# Side-chain changes in a minibinder against an iron-sulfur cluster assembly protein

The target was an iron-sulfur cluster assembly protein from Actinomycetes: MTDPRTVVGDTVVRGQAAAERVRSAVAAVRDPEIRVLTIEELGILRDVSAEDDGRVVVTITPTFLGCPAMDVIRADVAAAARDAGCAEVEIVTVLSPPWTTDWLSDAARAKLAAADRPSGPAGRPG

The starting minibinder: NKYRREVEKVIKDLREKFKDASEDEKLAVKIFALRLRNSSVKIKKLKKMKKFIKNAPKSMSAREVINTLYEIRSQ

This is the structural model for those sequences.
């Protein structure tokens, strides 16, 4: 049995390449409030699946319930997927399992540690 | 810079409340702090957040406190 989508040429290779481009593009979307971190680094990006018909489903989760950054993130993910050549994008926001700091990448943890270094006297309020 | 001062008051009180919490809870507080510093929250809401942090029971986890702070922000 052969997979009909395994055709020599651009269609199937472009499909997988498009999915990989979409995955890379949406993974690079930055958090609008913590701009040094991407949604992949924060663990907000949970999954990117490319369907046979070229549709992409992107699954995201908020860090905290009610965080308004998610509206911006959804719009930016949609734009990034379209710019990467997605014929159709669906963005699914899931609340279960809830986000956990365990999902932060090593890069995120390093950037967060660097951001937490207060200056001594400069950081003291009057 | 009244806005910056109010933001830092919220962050200071939140960090103090959870200074002895688990590393995961302290990391969650740091993420909230970074989000708050880079957001546009009305000073009235910042003052409500600070009041809530002071009055919140010690039994509340950092996530429960932060979720409530987002409720205050969304009002």
């Amino acid at each position: 049995m052969t997979d009909p989508r395994t055709v020599v040429g651009d269609t199937v290779v472009r499909g997988q390449a498009a999915a990989e481009r979409v995955r890379s593009a949406v993974a690079a979307v930055r958090d609008p409030e913590i701009r040094v971190l991407t949604i992949e680094e924060l663990g907000i990006l949970r999954d990117v699946s490319a369907e046979d018909d070229g549709r992409v489903v992107v699954t995201i989760t908020p860090t905290f319930l009610g965080c308004p950054a998610m509206d911006v993130i959804r719009a930016d993910v949609a734009a990034a997927a379209r710019d990467a050549g997605c014929a159709e994008v669906e963005i699914v926001t899931v609340l279960s399992p809830p986000w956990t700091t365990d999902w932060l990448s090593d890069a995120a943890r390093a950037k967060l540690a660097a951001a937490d270094r207060p200056s001594g006297p400069a950081g003291r309020p009057g | 810079n009244k806005y910056r001062r109010e933001v830092e008051k919220v962050i200071k009180d939140l960090r103090e409340k959870f200074k002895d919490a688990s590393e995961d809870e302290k990391l969650a507080v740091k993420i909230f702090a970074l989000r708050l510093r880079n957001s546009s929250v009305k000073i009235k809401k910042l003052k409500k957040m600070k009041k809530f942090i002071k009055n919140a029971p010690k039994s509340m986890s950092a996530r429960e406190v932060i979720n409530t702070l987002y409720e205050i922000r969304s009002q």

All structures and effects on binding described here were computed, not measured in an experiment.

1. The starting design served as the first template, meaning the best design so far. N67S changed the binder's Asn67, in helix 4, which lay against target Leu65 and hydrogen-bonded to its backbone. The predicted effect on binding was detrimental. Serine only grazed target Phe64 and was probably too short to reach Leu65.

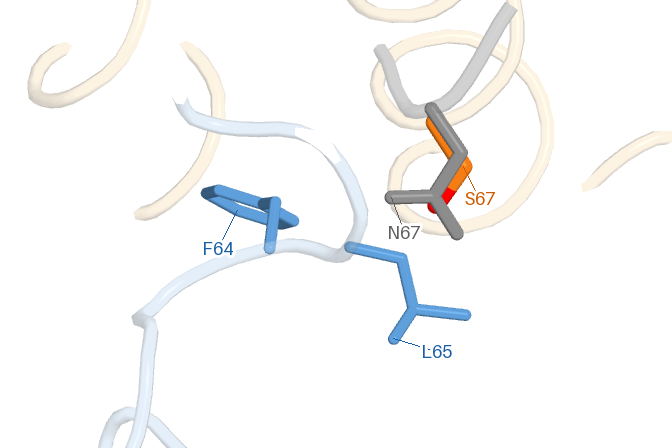
N67S beside target Phe64 and Leu65, with the old side chain gray, the new one orange and target residues blue. In every panel, a dashed line is a polar contact in that particular model; the text goes by what most predictions agree on, which may be fewer bonds.

2. N67E replaced the same asparagine, the partner of target Leu65. The variant showed improved predicted binding and became the template. Glutamate kept the backbone hydrogen bond and rested on both Phe64 and Leu65 of the target, although binder Arg35 lost its hydrogen bond to target Thr63. The longer side chain probably added packing while still offering a hydrogen-bond acceptor.

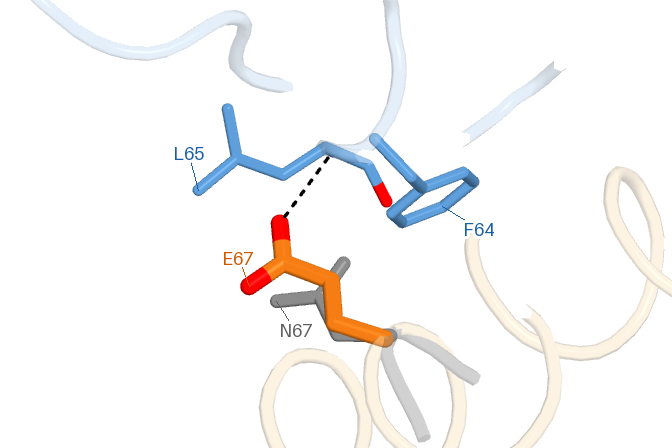
N67E beside target Phe64 and Leu65.

3. R15Y removed a salt bridge between the binder's helix 1 and target Asp116. Predicted binding stayed about level with the template, which was kept. Tyrosine hardly reached Asp116, suggesting that this charge pair had contributed little.

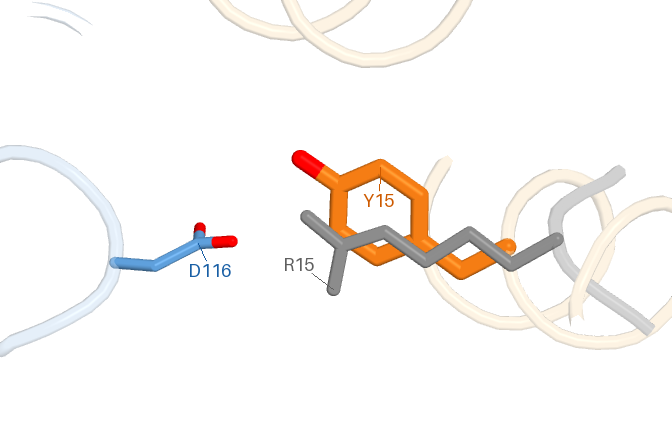
R15Y with target Asp116.

4. R63Y changed a helix 4 arginine that hydrogen-bonded to the backbone of target Trp99. According to the model, it likely diminished binding. Tyrosine lost that bond but met target Phe64 and Trp99 and hydrogen-bonded to Thr101, while binder Arg35 regained target Thr63. These gains did not explain the decline, a reminder that more contacts need not mean a better fit.

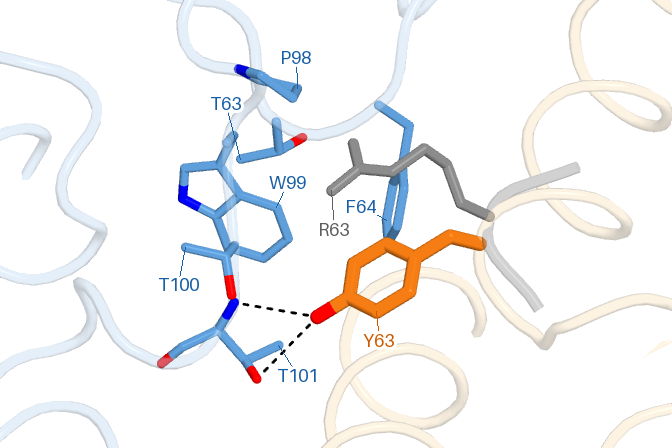
R63Y among target Thr63, Phe64, Pro98, Trp99, Thr100 and Thr101.

5. K17F and R73A were made together. Binder Lys17, in helix 1, had no lasting target contact, while Arg73, in helix 4, leaned on target Pro68. Their joint effect on predicted binding was favorable, and both entered the template. Neither new residue held a contact with the target, so the interface offered no clear explanation, and neither change could be credited alone.

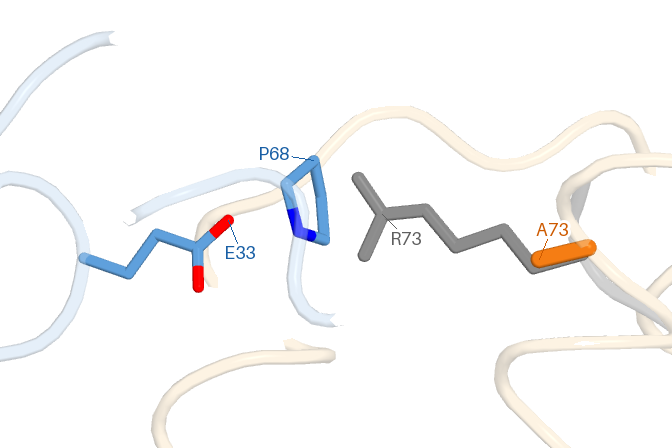
R73A with target Glu33 and Pro68.

6. E67W replaced the glutamate that lay on target Phe64 and Leu65 and bonded to the Leu65 backbone. The variant showed greatly reduced predicted binding. Tryptophan kept only the packing on Leu65, while binder Phe32 and Arg35 now touched target Phe64. Like serine, it lacked the backbone hydrogen bond, suggesting that this position needed an acceptor with enough reach.

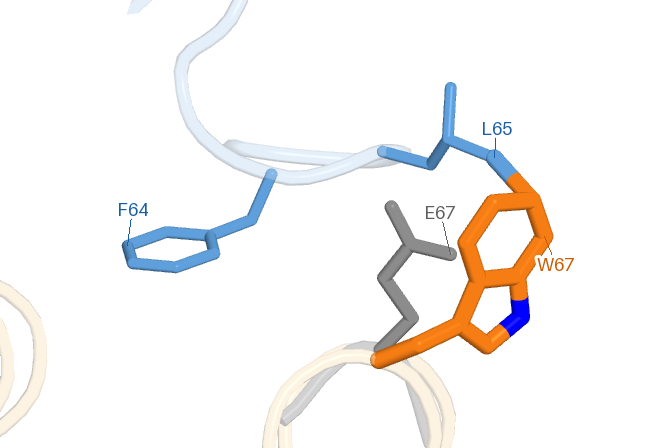
E67W beside target Phe64 and Leu65.

7. L27F enlarged a helix 2 leucine that sat against target Thr101 and Leu104. Computed binding fell relative to the template. The ring additionally reached target Arg109 and Leu112, but binder Lys30 lost target Leu112, and binder Ile31 traded target Leu104 for Ile34. The extra bulk probably disturbed its neighbors' packing.

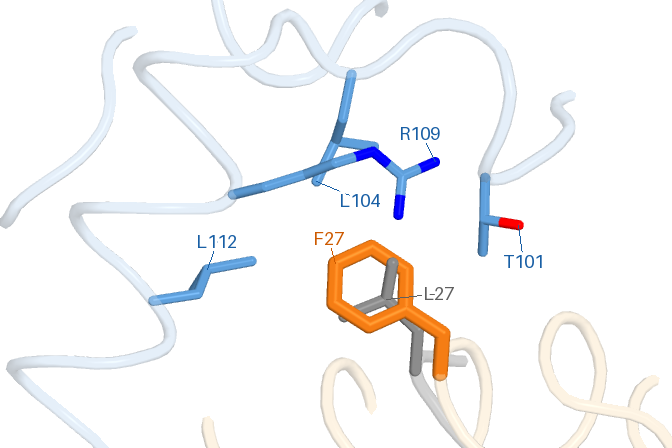
L27F among target Thr101, Leu104, Arg109 and Leu112.

8. Y70W changed the helix 4 tyrosine that covered target Phe64, Gly66, Cys67 and Pro68. The model indicated that it likely weakened binding a great deal. Tryptophan kept the other contacts but lost Phe64, which binder Arg63 now touched. Tyrosine's single ring probably matched this stretch better than the broader indole.

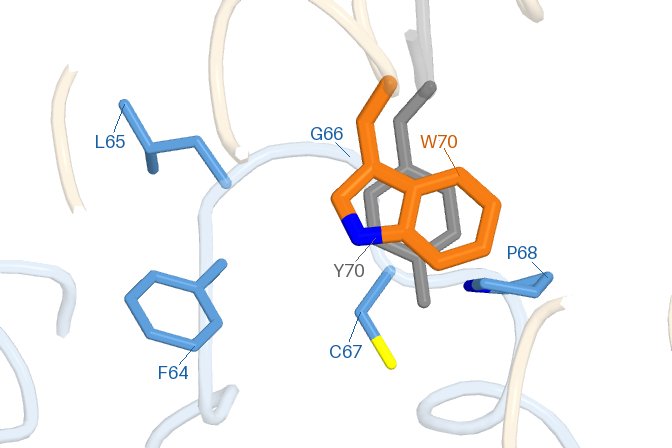
Y70W against target Phe64, Leu65, Gly66, Cys67 and Pro68.

9. E6K reversed the charge of a helix 1 residue with no persistent target contact. The predicted effect on binding was roughly neutral, and the template stood. Lysine made no contact either, and was presumably too distant for its charge to matter.

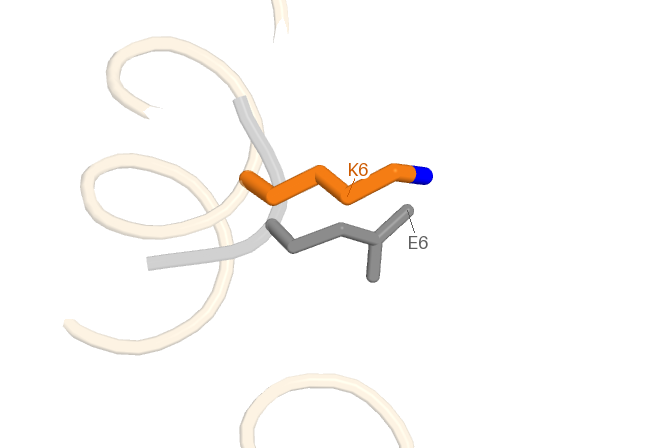
E6K, with no target residue near enough to draw.

10. I31T changed the helix 2 isoleucine nestled against target Trp99, Leu104 and Leu112. The variant showed reduced binding in the model. Threonine merely brushed target Ile34, Phe64, Trp99 and Leu112. Being smaller and polar, it probably left this hydrophobic patch poorly filled.

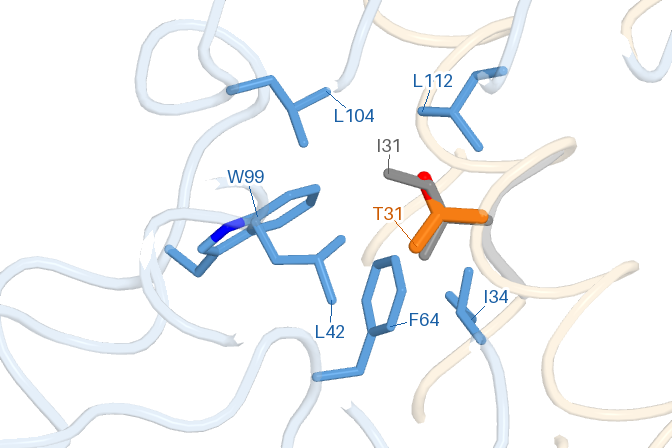
I31T among target Ile34, Leu42, Phe64, Trp99, Leu104 and Leu112.

11. K45N changed a binder loop lysine that had no regular contact with the target. Predicted binding rose, and the variant became the template. Asparagine also stayed clear of the target, but binder Val41 now settled on target Pro68. The benefit may have been indirect, through a shift in the loop.

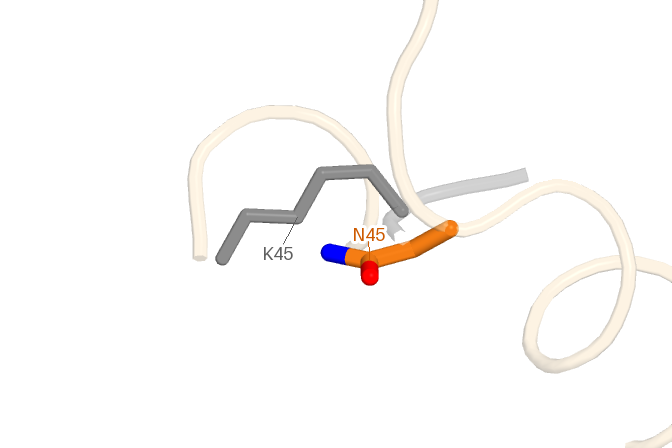
K45N, with no target residue within drawing range.

12. K42R exchanged one positive side chain for another at a binder loop position without lasting target contact. By the model's account, it likely diminished binding. Arginine found no partner, and binder Val41 came off target Pro68, again suggesting that the loop's shape mattered.

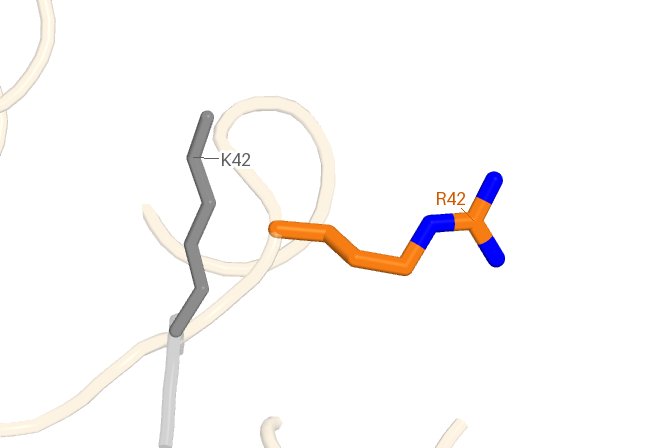
K42R, with the old binder laid onto the new pose and no target residue close enough to show.

13. Y3S removed an aromatic ring near the start of helix 1, where it had no stable target contact. The computed effect on binding was about neutral, so the change was not kept. Serine had no contact either, consistent with a position outside the interface.

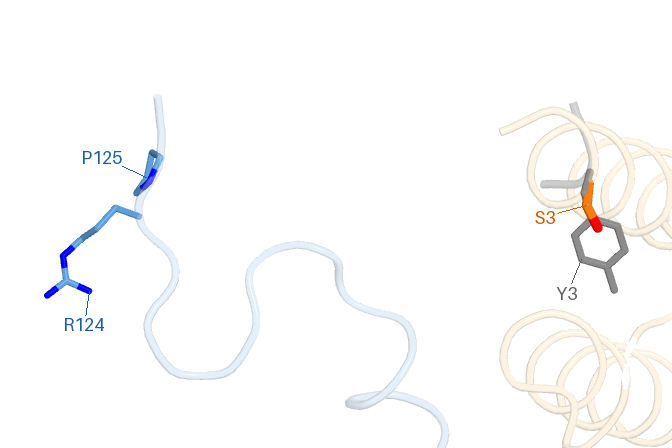
Y3S with target Arg124 and Pro125.

14. R37V replaced a helix 2 arginine that only skimmed target Asp116. The variant showed essentially unchanged predicted binding and was set aside. Valine lost even that touch. As with R15Y, a positive charge near Asp116 seemed dispensable.

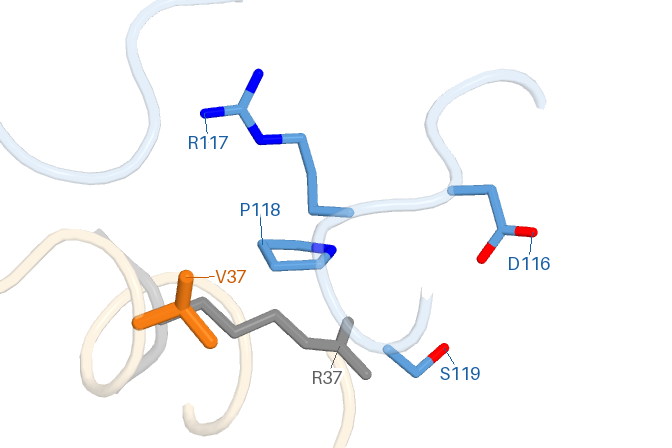
R37V with target Asp116, Arg117, Pro118 and Ser119.

15. I31F returned to the isoleucine lying against target Trp99, Leu104 and Leu112. Predicted binding dropped far below that of the template. The ring kept Leu112 but exchanged the other partners for target Ile34, Leu42, Thr63 and Phe64. Binder Ala28 lost target Phe64, and binder Arg35 lost both its packing on target Glu33 and its hydrogen bond to Thr63. Taken with threonine, this suggested that the site required the right size as well as hydrophobicity.

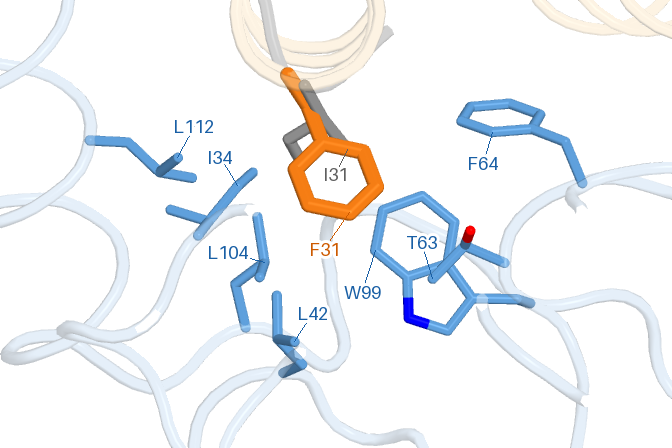
I31F among target Ile34, Leu42, Thr63, Phe64, Trp99, Leu104 and Leu112.

16. L27A shortened the leucine resting on target Thr101 and Leu104. The model suggested that it diminished binding sharply. Alanine scarcely reached either residue, and binder Val41 lost target Pro68. Leucine apparently filled a space that alanine left empty and phenylalanine crowded.

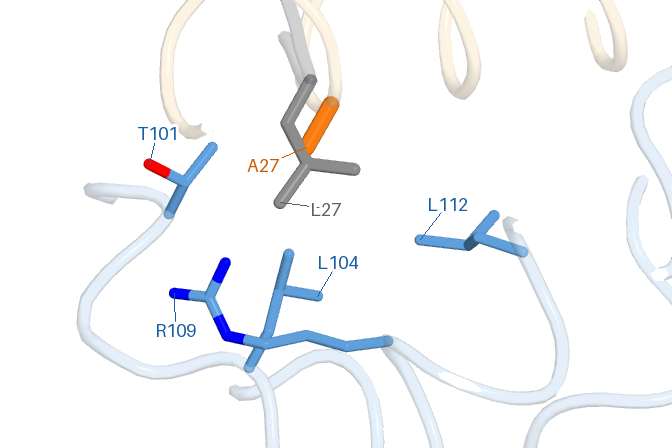
L27A among target Thr101, Leu104, Arg109 and Leu112.

17. A28L enlarged a helix 2 alanine that touched target Phe64. The predicted effect on binding was close to neutral, and the template was retained. Leucine added target Trp99 and Thr101, and binder Leu34 gained target Ala115, but binder Arg63 lost target Pro98. The gains and the loss may have offset each other.

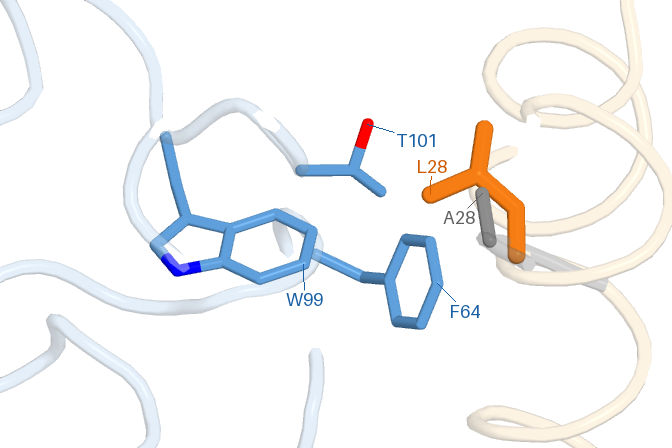
A28L among target Phe64, Trp99 and Thr101.

The best design was variant 11, carrying K17F, K45N, N67E and R73A. Its predicted binding was far better than that of the start, and its interface was modelled with confidence.

The final sequence: NKYRREVEKVIKDLREFFKDASEDEKLAVKIFALRLRNSSVKIKNLKKMKKFIKNAPKSMSAREVIETLYEIASQ

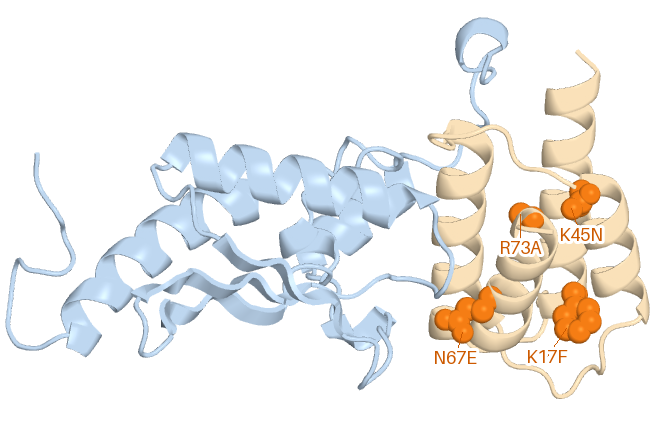
The final complex, with the target pale blue, the binder pale orange and side chains that differ from the start as orange spheres.

The predictions favored a close fit from binder helices 2 and 4. On helix 2, Leu27 and Ile31 supplied medium-sized aliphatic side chains to the target patch formed by Trp99, Thr101, Leu104 and Leu112, while position 28 accepted alanine or leucine. Binder Arg35 formed salt bridges with target Asp31 and Glu33, and binder Asn38 and Ser40 hydrogen-bonded to that glutamate, though none of these was varied.

Along the target stretch from Phe64 to Pro68, the predictions favored tyrosine at binder position 70 and, at 67, a long hydrogen-bond acceptor such as glutamate. They also preferred arginine to tyrosine at 63, and a loop that let binder Val41 reach target Pro68. The changes to avoid were shrinking positions 27, 31 or 67, placing aromatic rings there, or enlarging Tyr70 to tryptophan. Binder positions 3, 6, 15 and 37 tolerated the changes tried with little predicted effect.